Client: The target is a pathogenicity island protein from Lactiplantibacillus, and the binder is a nanobody.

Target sequence: MTTEKIEQAIYEYIASHNETSFLEIERLFESIGYDYHGDKDVRSADRKGVVFWALWKQEATEAIVAVVKRPEVKMHATSILTYMVDGGYLNMPLVESKRPYQRLHWQPVVFDLEKSCGSKSRQLNNA

Starting nanobody: EVQLVESGGRLVRTGGSLRLSCAASGYTFGLQIYGWFRQAPGKEREVVAAIYVDRDETWYADSVKGRFTISRDNAKNTVYLQMNSLKPEDTAVYYCARPGGGRPSASGSLGWGYWGQGTQVTVSS

Predicted complex (target, then binder):
Amino acid sequence: MTTEKIEQAIYEYIASHNETSFLEIERLFESIGYDYHGDKDVRSADRKGVVFWALWKQEATEAIVAVVKRPEVKMHATSILTYMVDGGYLNMPLVESKRPYQRLHWQPVVFDLEKSCGSKSRQLNNA
Amino acid sequence: EVQLVESGGRLVRTGGSLRLSCAASGYTFGLQIYGWFRQAPGKEREVVAAIYVDRDETWYADSVKGRFTISRDNAKNTVYLQMNSLKPEDTAVYYCARPGGGRPSASGSLGWGYWGQGTQVTVSS
């Protein structure tokens, strides 16, 4: 399984599912036979001490970072319950504010594909 | 050590209401989260509602949304599941649960590590 193939698989999953969690991406990896297990964290580049997920290998962390760098992919905060109902969570304090932290704090997130503003429908739509 | 004891399960008629209780005891460290699960005969156990007490956040399965309400009474250290508009398909053993105390595993986590023994809810036609 090549790095490009796992990146493409993640992107396609997010494009076809609302509010994709890291747990859903792990189920995707299992379905395509990719072993993601390791000792690396997915951390915020902008805020010290903020972790989004953990226990992935380097290649997997690089793949999700590459996916999130695409401008139409958006990462949003979500409730810890999104994760708990699927049976997974990080056992550390949760992010409560936008400040940096000295100790690791978990921010649960989901991913979505956002429609481009340049492609707007000409009318109607709602309903 | 955490101990959870459910109560309140009984026979009720379709359209009826019932309130389940989960009394928690023992020291609890970490996140203050509770879940209600149910297991119908011949089916796998499923989560029906969850609450994160610290932020007053709740979650409900689609099959119970609008009919069930999870809540907590801090003074009694008890979590409730109010079940309204009950249907025969709500018949199950209901379990209260809390997260396990370990770290998430690479294979999907420690999830829910503490469980009560369950209380039977039967909804008759």

How does the starting design sit?

Consultant: It covers a hydrophobic helix carrying the target's Ile80, Leu81, Met84 and Val85, using its own Ile33, Val47, Ala50, Tyr52, Trp59, Pro99 and Trp112. To one side, binder Leu31 and Arg55 meet target Leu94, while CDR3 reaches the target loop containing Gly87, Tyr89 and Leu90. Numbering is sequential along each chain, not by an antibody scheme. All structures and binding changes here are computed by a model that assesses predicted interfaces, not measured.

Client: The first step is E57T/T58F/G101S. In CDR2, Glu57 hydrogen-bonds to target Ser79 and Thr58 grazes target Leu81; Gly101 in CDR3 brushes target Tyr89. What happens?

Consultant: The modelled interface deteriorates, so the starting design remains the template, the best design so far. The nanobody sits differently: Thr57 rests against target Met84 and Tyr89, hydrogen-bonding to the latter, Phe58 skims Met84, and Ser101 has no lasting partner. Losing the Ser79 bond may matter, but the three mutations cannot be separated.

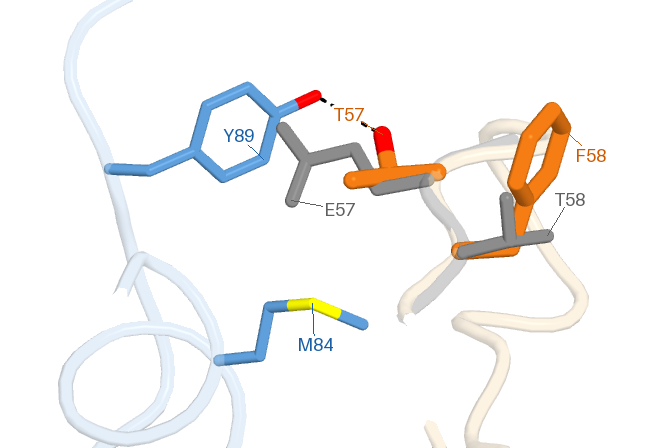
E57T/T58F near target Met84 and Tyr89, with old side chains gray, new ones orange and target residues blue. Here and below, any dashes link polar atoms that lie close in one sampled model; the text follows the consensus of the predictions, so the two can differ.

Client: What about R55W/G102Y/G111W? Arg55 in CDR2 lies against target Leu94 and bonds to the target's Val95 backbone. In CDR3, Gly102 grazes target Tyr89 and Asn91, and Gly111 shares a backbone hydrogen bond with target Gly87.

Consultant: The modelled interface deteriorates sharply, and no reliable placement emerges. Three bulky aromatics may crowd the site or restrict the loops, though none can be blamed individually.

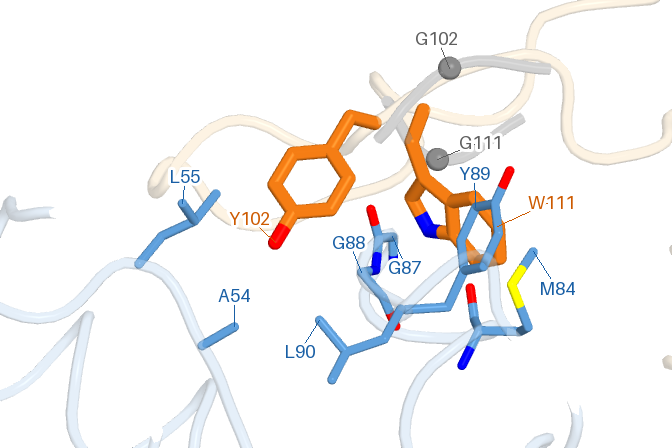
G102Y/G111W overlaid on the earlier pose, near target Met84, Gly87, Tyr89 and Leu90.

Client: And A50G? Ala50 in CDR2 nestles against target Leu81.

Consultant: Removing that one methyl group makes the modelled interface deteriorate severely, leaving the binding position uncertain. Glycine probably leaves a gap beside the leucine or loosens the strand supporting CDR2.

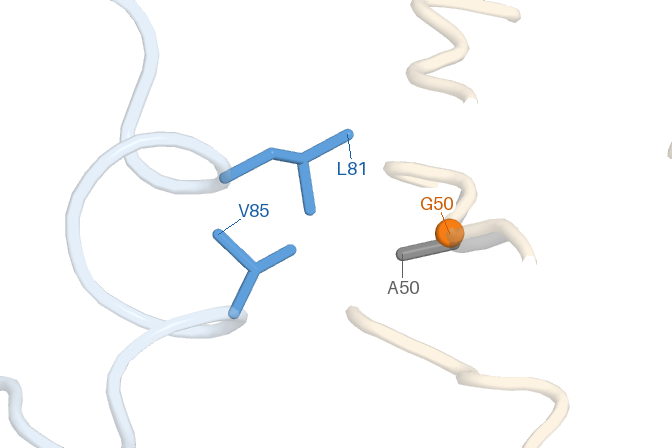
A50G overlaid on the earlier pose, beside target Leu81 and Val85.

Client: Nearby, Tyr52 contacts target Ile80, Leu81 and Leu94. How does Y52D fare?

Consultant: The modelled interface improves, and this becomes the template. Asp52 keeps only the Leu81 contact, while binder Arg55 trades its bond to the target's Val95 backbone for a salt bridge with target Glu96. The smaller residue may let CDR2 settle where that charge pair can form.

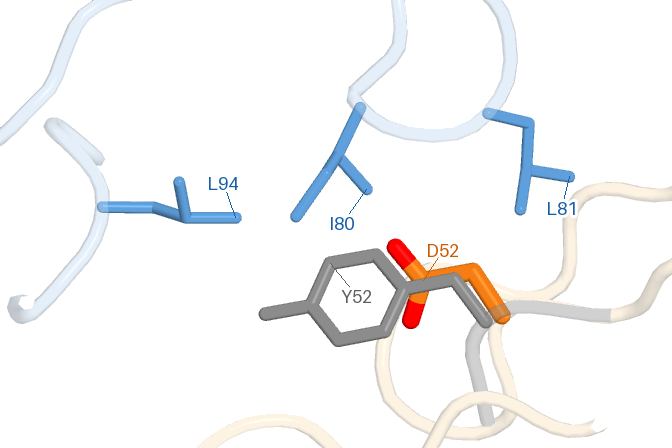
Y52D with target Ile80, Leu81 and Leu94.

Client: With Asp52 in place, what does S107R do? Ser107 in CDR3 only just reaches target Arg27.

Consultant: The modelled interface deteriorates, so serine stays. Arg107 forms a salt bridge with target Glu26 and leans on target Leu55 and Leu90, but the nanobody shifts and its Pro99 loses target Tyr89. The new contacts apparently do not repay that disturbance.

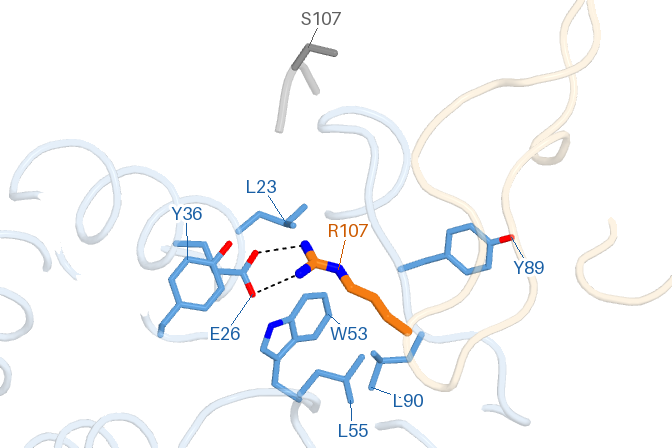
S107R among target Glu26, Leu55, Tyr89 and Leu90.

Client: Its neighbour Ala106 lightly touches target His37. What comes of A106D?

Consultant: The modelled interface is essentially unchanged, and the mutation is not kept. Asp106 finds no stable partner, so its charge probably faces solvent.

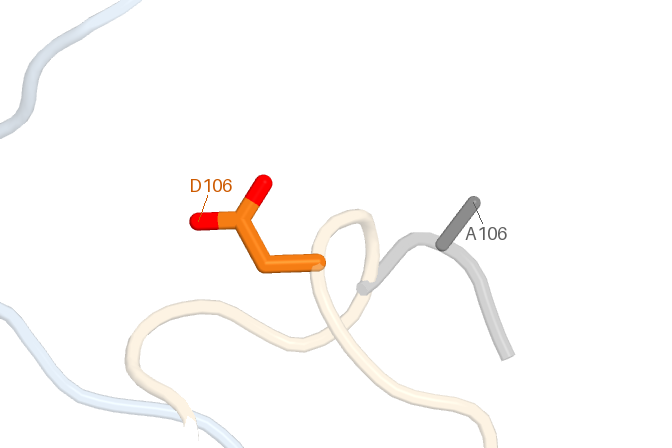
A106D, with no target residue close enough to be drawn.

Client: In this template, Ser109 in CDR3 merely brushes target Gly87. What about S109Q?

Consultant: The modelled interface holds about level, and the template stands. The nanobody shifts, but Gln109 makes no persistent contact, suggesting that a longer polar side chain offers little here.

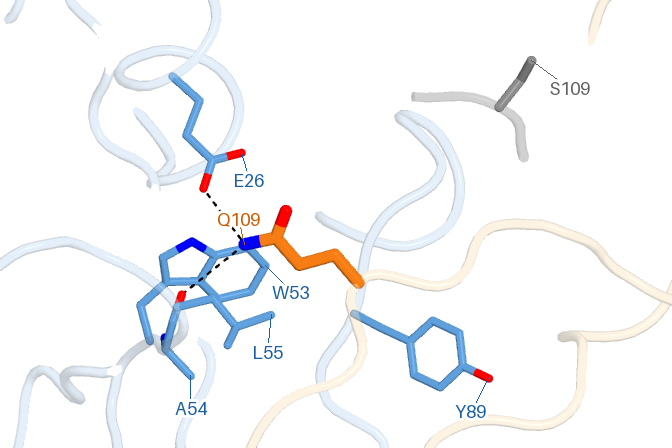
S109Q with target Trp53, Ala54, Leu55 and Tyr89.

Client: Binder Arg55 now rests on target Leu94 and pairs with target Glu96. What follows from R55D?

Consultant: The modelled interface deteriorates greatly, with no dependable pose. Aspartate likely loses the packing of arginine's long stem and brings a negative charge toward Glu96.

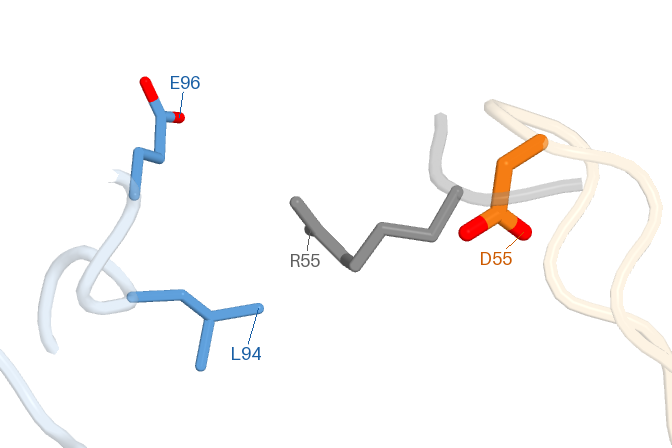
R55D beside target Leu94 and Glu96.

Client: How about R103W? Arg103 in CDR3 has glancing contacts with target Ala54, Leu55, Tyr89 and Leu90.

Consultant: There is little change in the modelled interface, so arginine remains. Trp103 lies against target Met92, but that hydrophobic contact seems to give no net advantage.

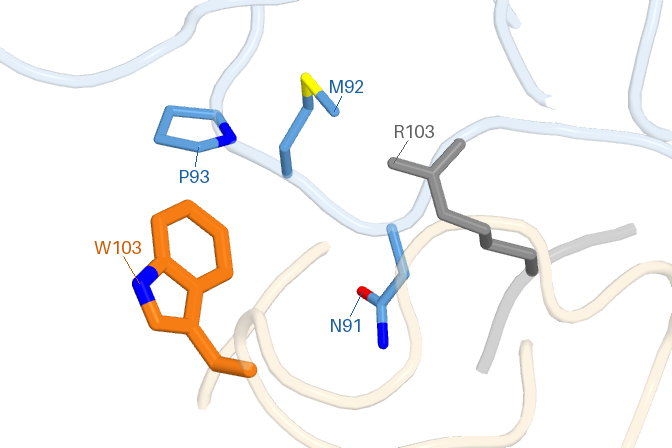
R103W near target Asn91, Met92 and Pro93.

Client: R55S puts a small neutral residue where arginine meets target Leu94 and Glu96. What is the result?

Consultant: The modelled interface deteriorates steeply. Ser55 has no steady hold on the target, and binder Gly111 loses its backbone bond to target Gly87. Repulsion alone therefore seems insufficient to explain R55D; arginine's reach and positive charge probably both help.

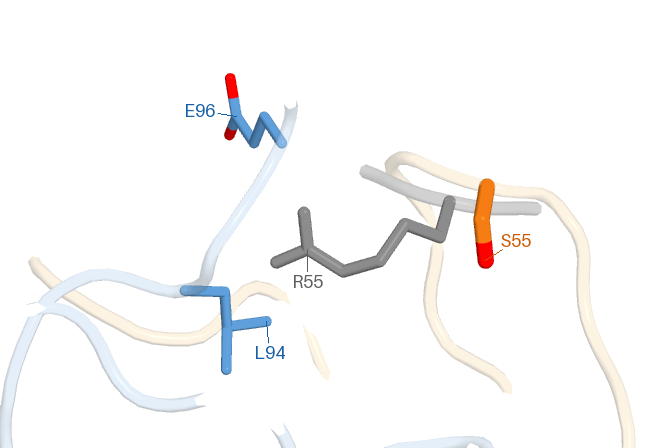
R55S beside target Leu94 and Glu96.

Client: Trp112 in CDR3 presses against target Met84 and hydrogen-bonds to its backbone. What does W112L do?

Consultant: The modelled interface deteriorates heavily, and the nanobody cannot be placed with confidence. Leucine is hydrophobic but lacks the broad ring and its NH donor, a combination this spot appears to need.

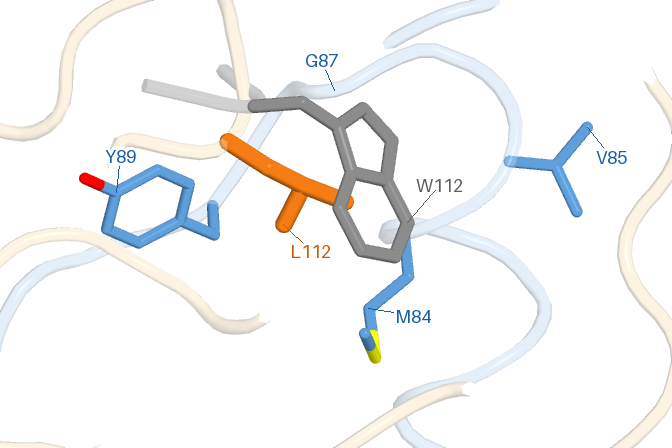
W112L with target Met84, Val85, Gly87 and Tyr89.

Client: And I51D? Ile51 in CDR2 hardly touches target Leu81.

Consultant: The modelled interface deteriorates, leaving Y52D as the template's only mutation. Asp51 grazes Leu81 just as lightly, yet the bond between binder Gly111 and target Gly87 disappears. The local contacts do not explain this; perhaps a charge disturbs the nanobody's own core.

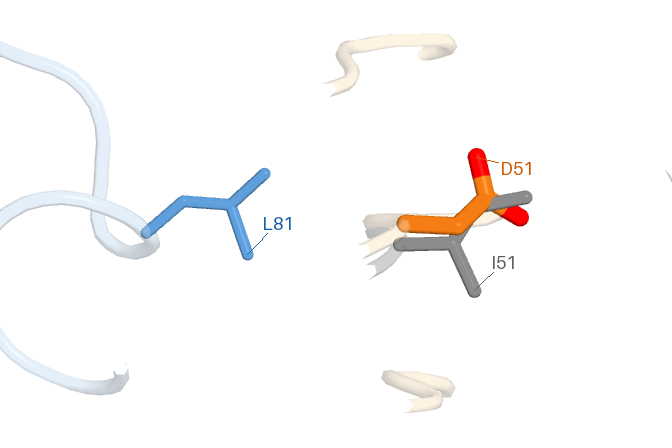
I51D near target Leu81.

Client: The next step is F29S/G108L/S109I. Phe29 in CDR1 has no regular target contact. In CDR3, Gly108 skims target Asp86 and Gly87, and Ser109 brushes that same glycine. How does it go?

Consultant: The modelled interface improves greatly, and all three mutations enter the template. The pose shifts: Leu108 lies against target Ala54 and Leu55 and shares a backbone hydrogen bond with target Asn91, while Ile109 meets target Trp53, Leu55 and Leu90. Binder Ser107 also bonds to Asn91, and binder Leu110 gains packing and a backbone bond with target Tyr89, although Gly111 lets go of target Gly87.

The two new hydrophobic side chains plausibly anchor CDR3 where its backbone can pair with the target loop. Ser29 still has no steady contact, but this step isolates no single mutation's contribution.

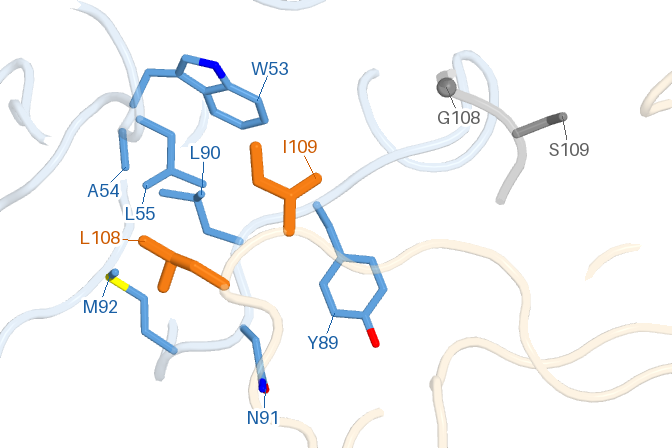
G108L/S109I with target Trp53, Ala54, Leu55, Leu90 and Asn91.

Client: On that template, Leu110 contacts target Tyr89 and Asn91, with the backbone bond to Tyr89. What about L110R?

Consultant: The modelled interface deteriorates. Arg110 gives up those contacts for a salt bridge with target Glu26, which also brings it close to the positive target Arg27. Neighbouring contacts rearrange, and binder Leu108 loses its backbone bond to Asn91 as other bonds form there. Repulsion and altered loop pairing may outweigh the salt bridge.

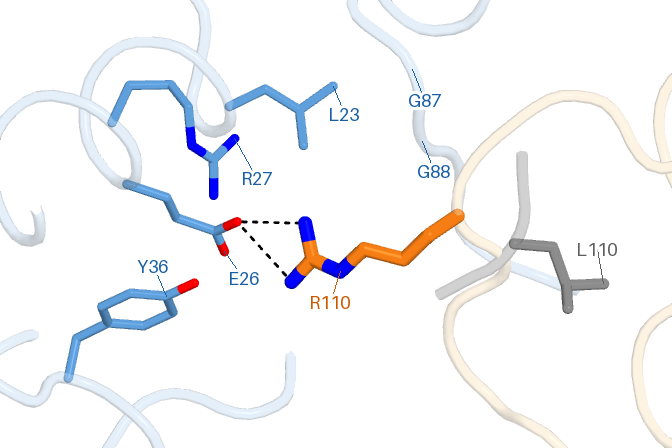
L110R near target Glu26, Arg27, Gly87 and Gly88.

Client: And L110V, from the same leucine against target Tyr89 and Asn91?

Consultant: Here too the modelled interface deteriorates, so leucine stays. Val110 keeps the local contacts, and binder Leu108 gains target Leu90. However, binder Leu31, Ile33 and Val47 lose their packing against target Ile80, Leu81 and Val85, respectively. The shorter, branched side chain may ease the nanobody away from the helix.

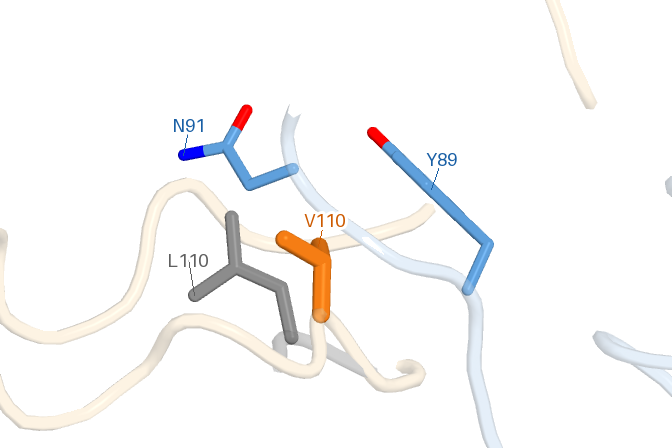
L110V beside target Tyr89 and Asn91.

Client: Which design comes out best overall?

Consultant: The one carrying F29S/Y52D/G108L/S109I. Its modelled interface improves greatly on the start and is predicted with confidence.

Final nanobody: EVQLVESGGRLVRTGGSLRLSCAASGYTSGLQIYGWFRQAPGKEREVVAAIDVDRDETWYADSVKGRFTISRDNAKNTVYLQMNSLKPEDTAVYYCARPGGGRPSASLILGWGYWGQGTQVTVSS

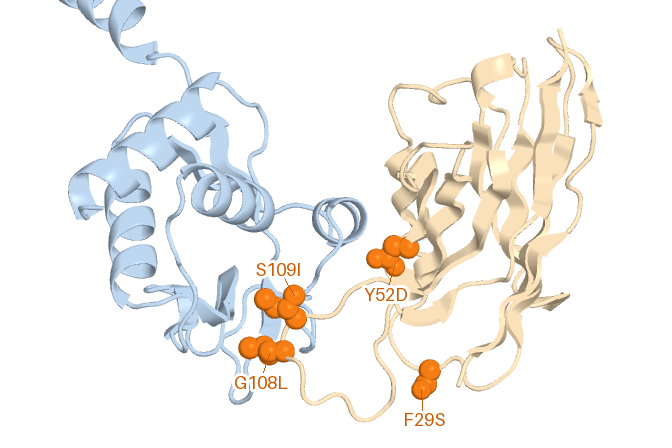
The final complex, with the target pale blue, the binder pale orange and side chains that differ from the start as orange spheres.

Client: So what does this target want from a binder?

Consultant: The predictions favor hydrophobic cover over the target helix from Ile80 to Val85, supplied by binder Leu31, Ile33, Val47, Trp59 and Pro99, with Trp112 both packing and hydrogen-bonding at target Met84. In CDR2 they favor alanine over glycine at 50, aspartate over tyrosine at 52, and a long, positive Arg55 reaching target Leu94 and Glu96. In CDR3 they favor aliphatic Leu108 and Ile109, seen only together, against the target strand from Trp53 to Leu55, plus Leu110 and backbone pairing with target Tyr89 and Asn91.

They disfavor shrinking binder positions 50, 55, 110 or 112, putting aspartate at 51, and placing arginine at 107 or 110, even though it can pair with target Glu26. A new contact appears to help only when the nanobody also keeps its hold on the rest of the site.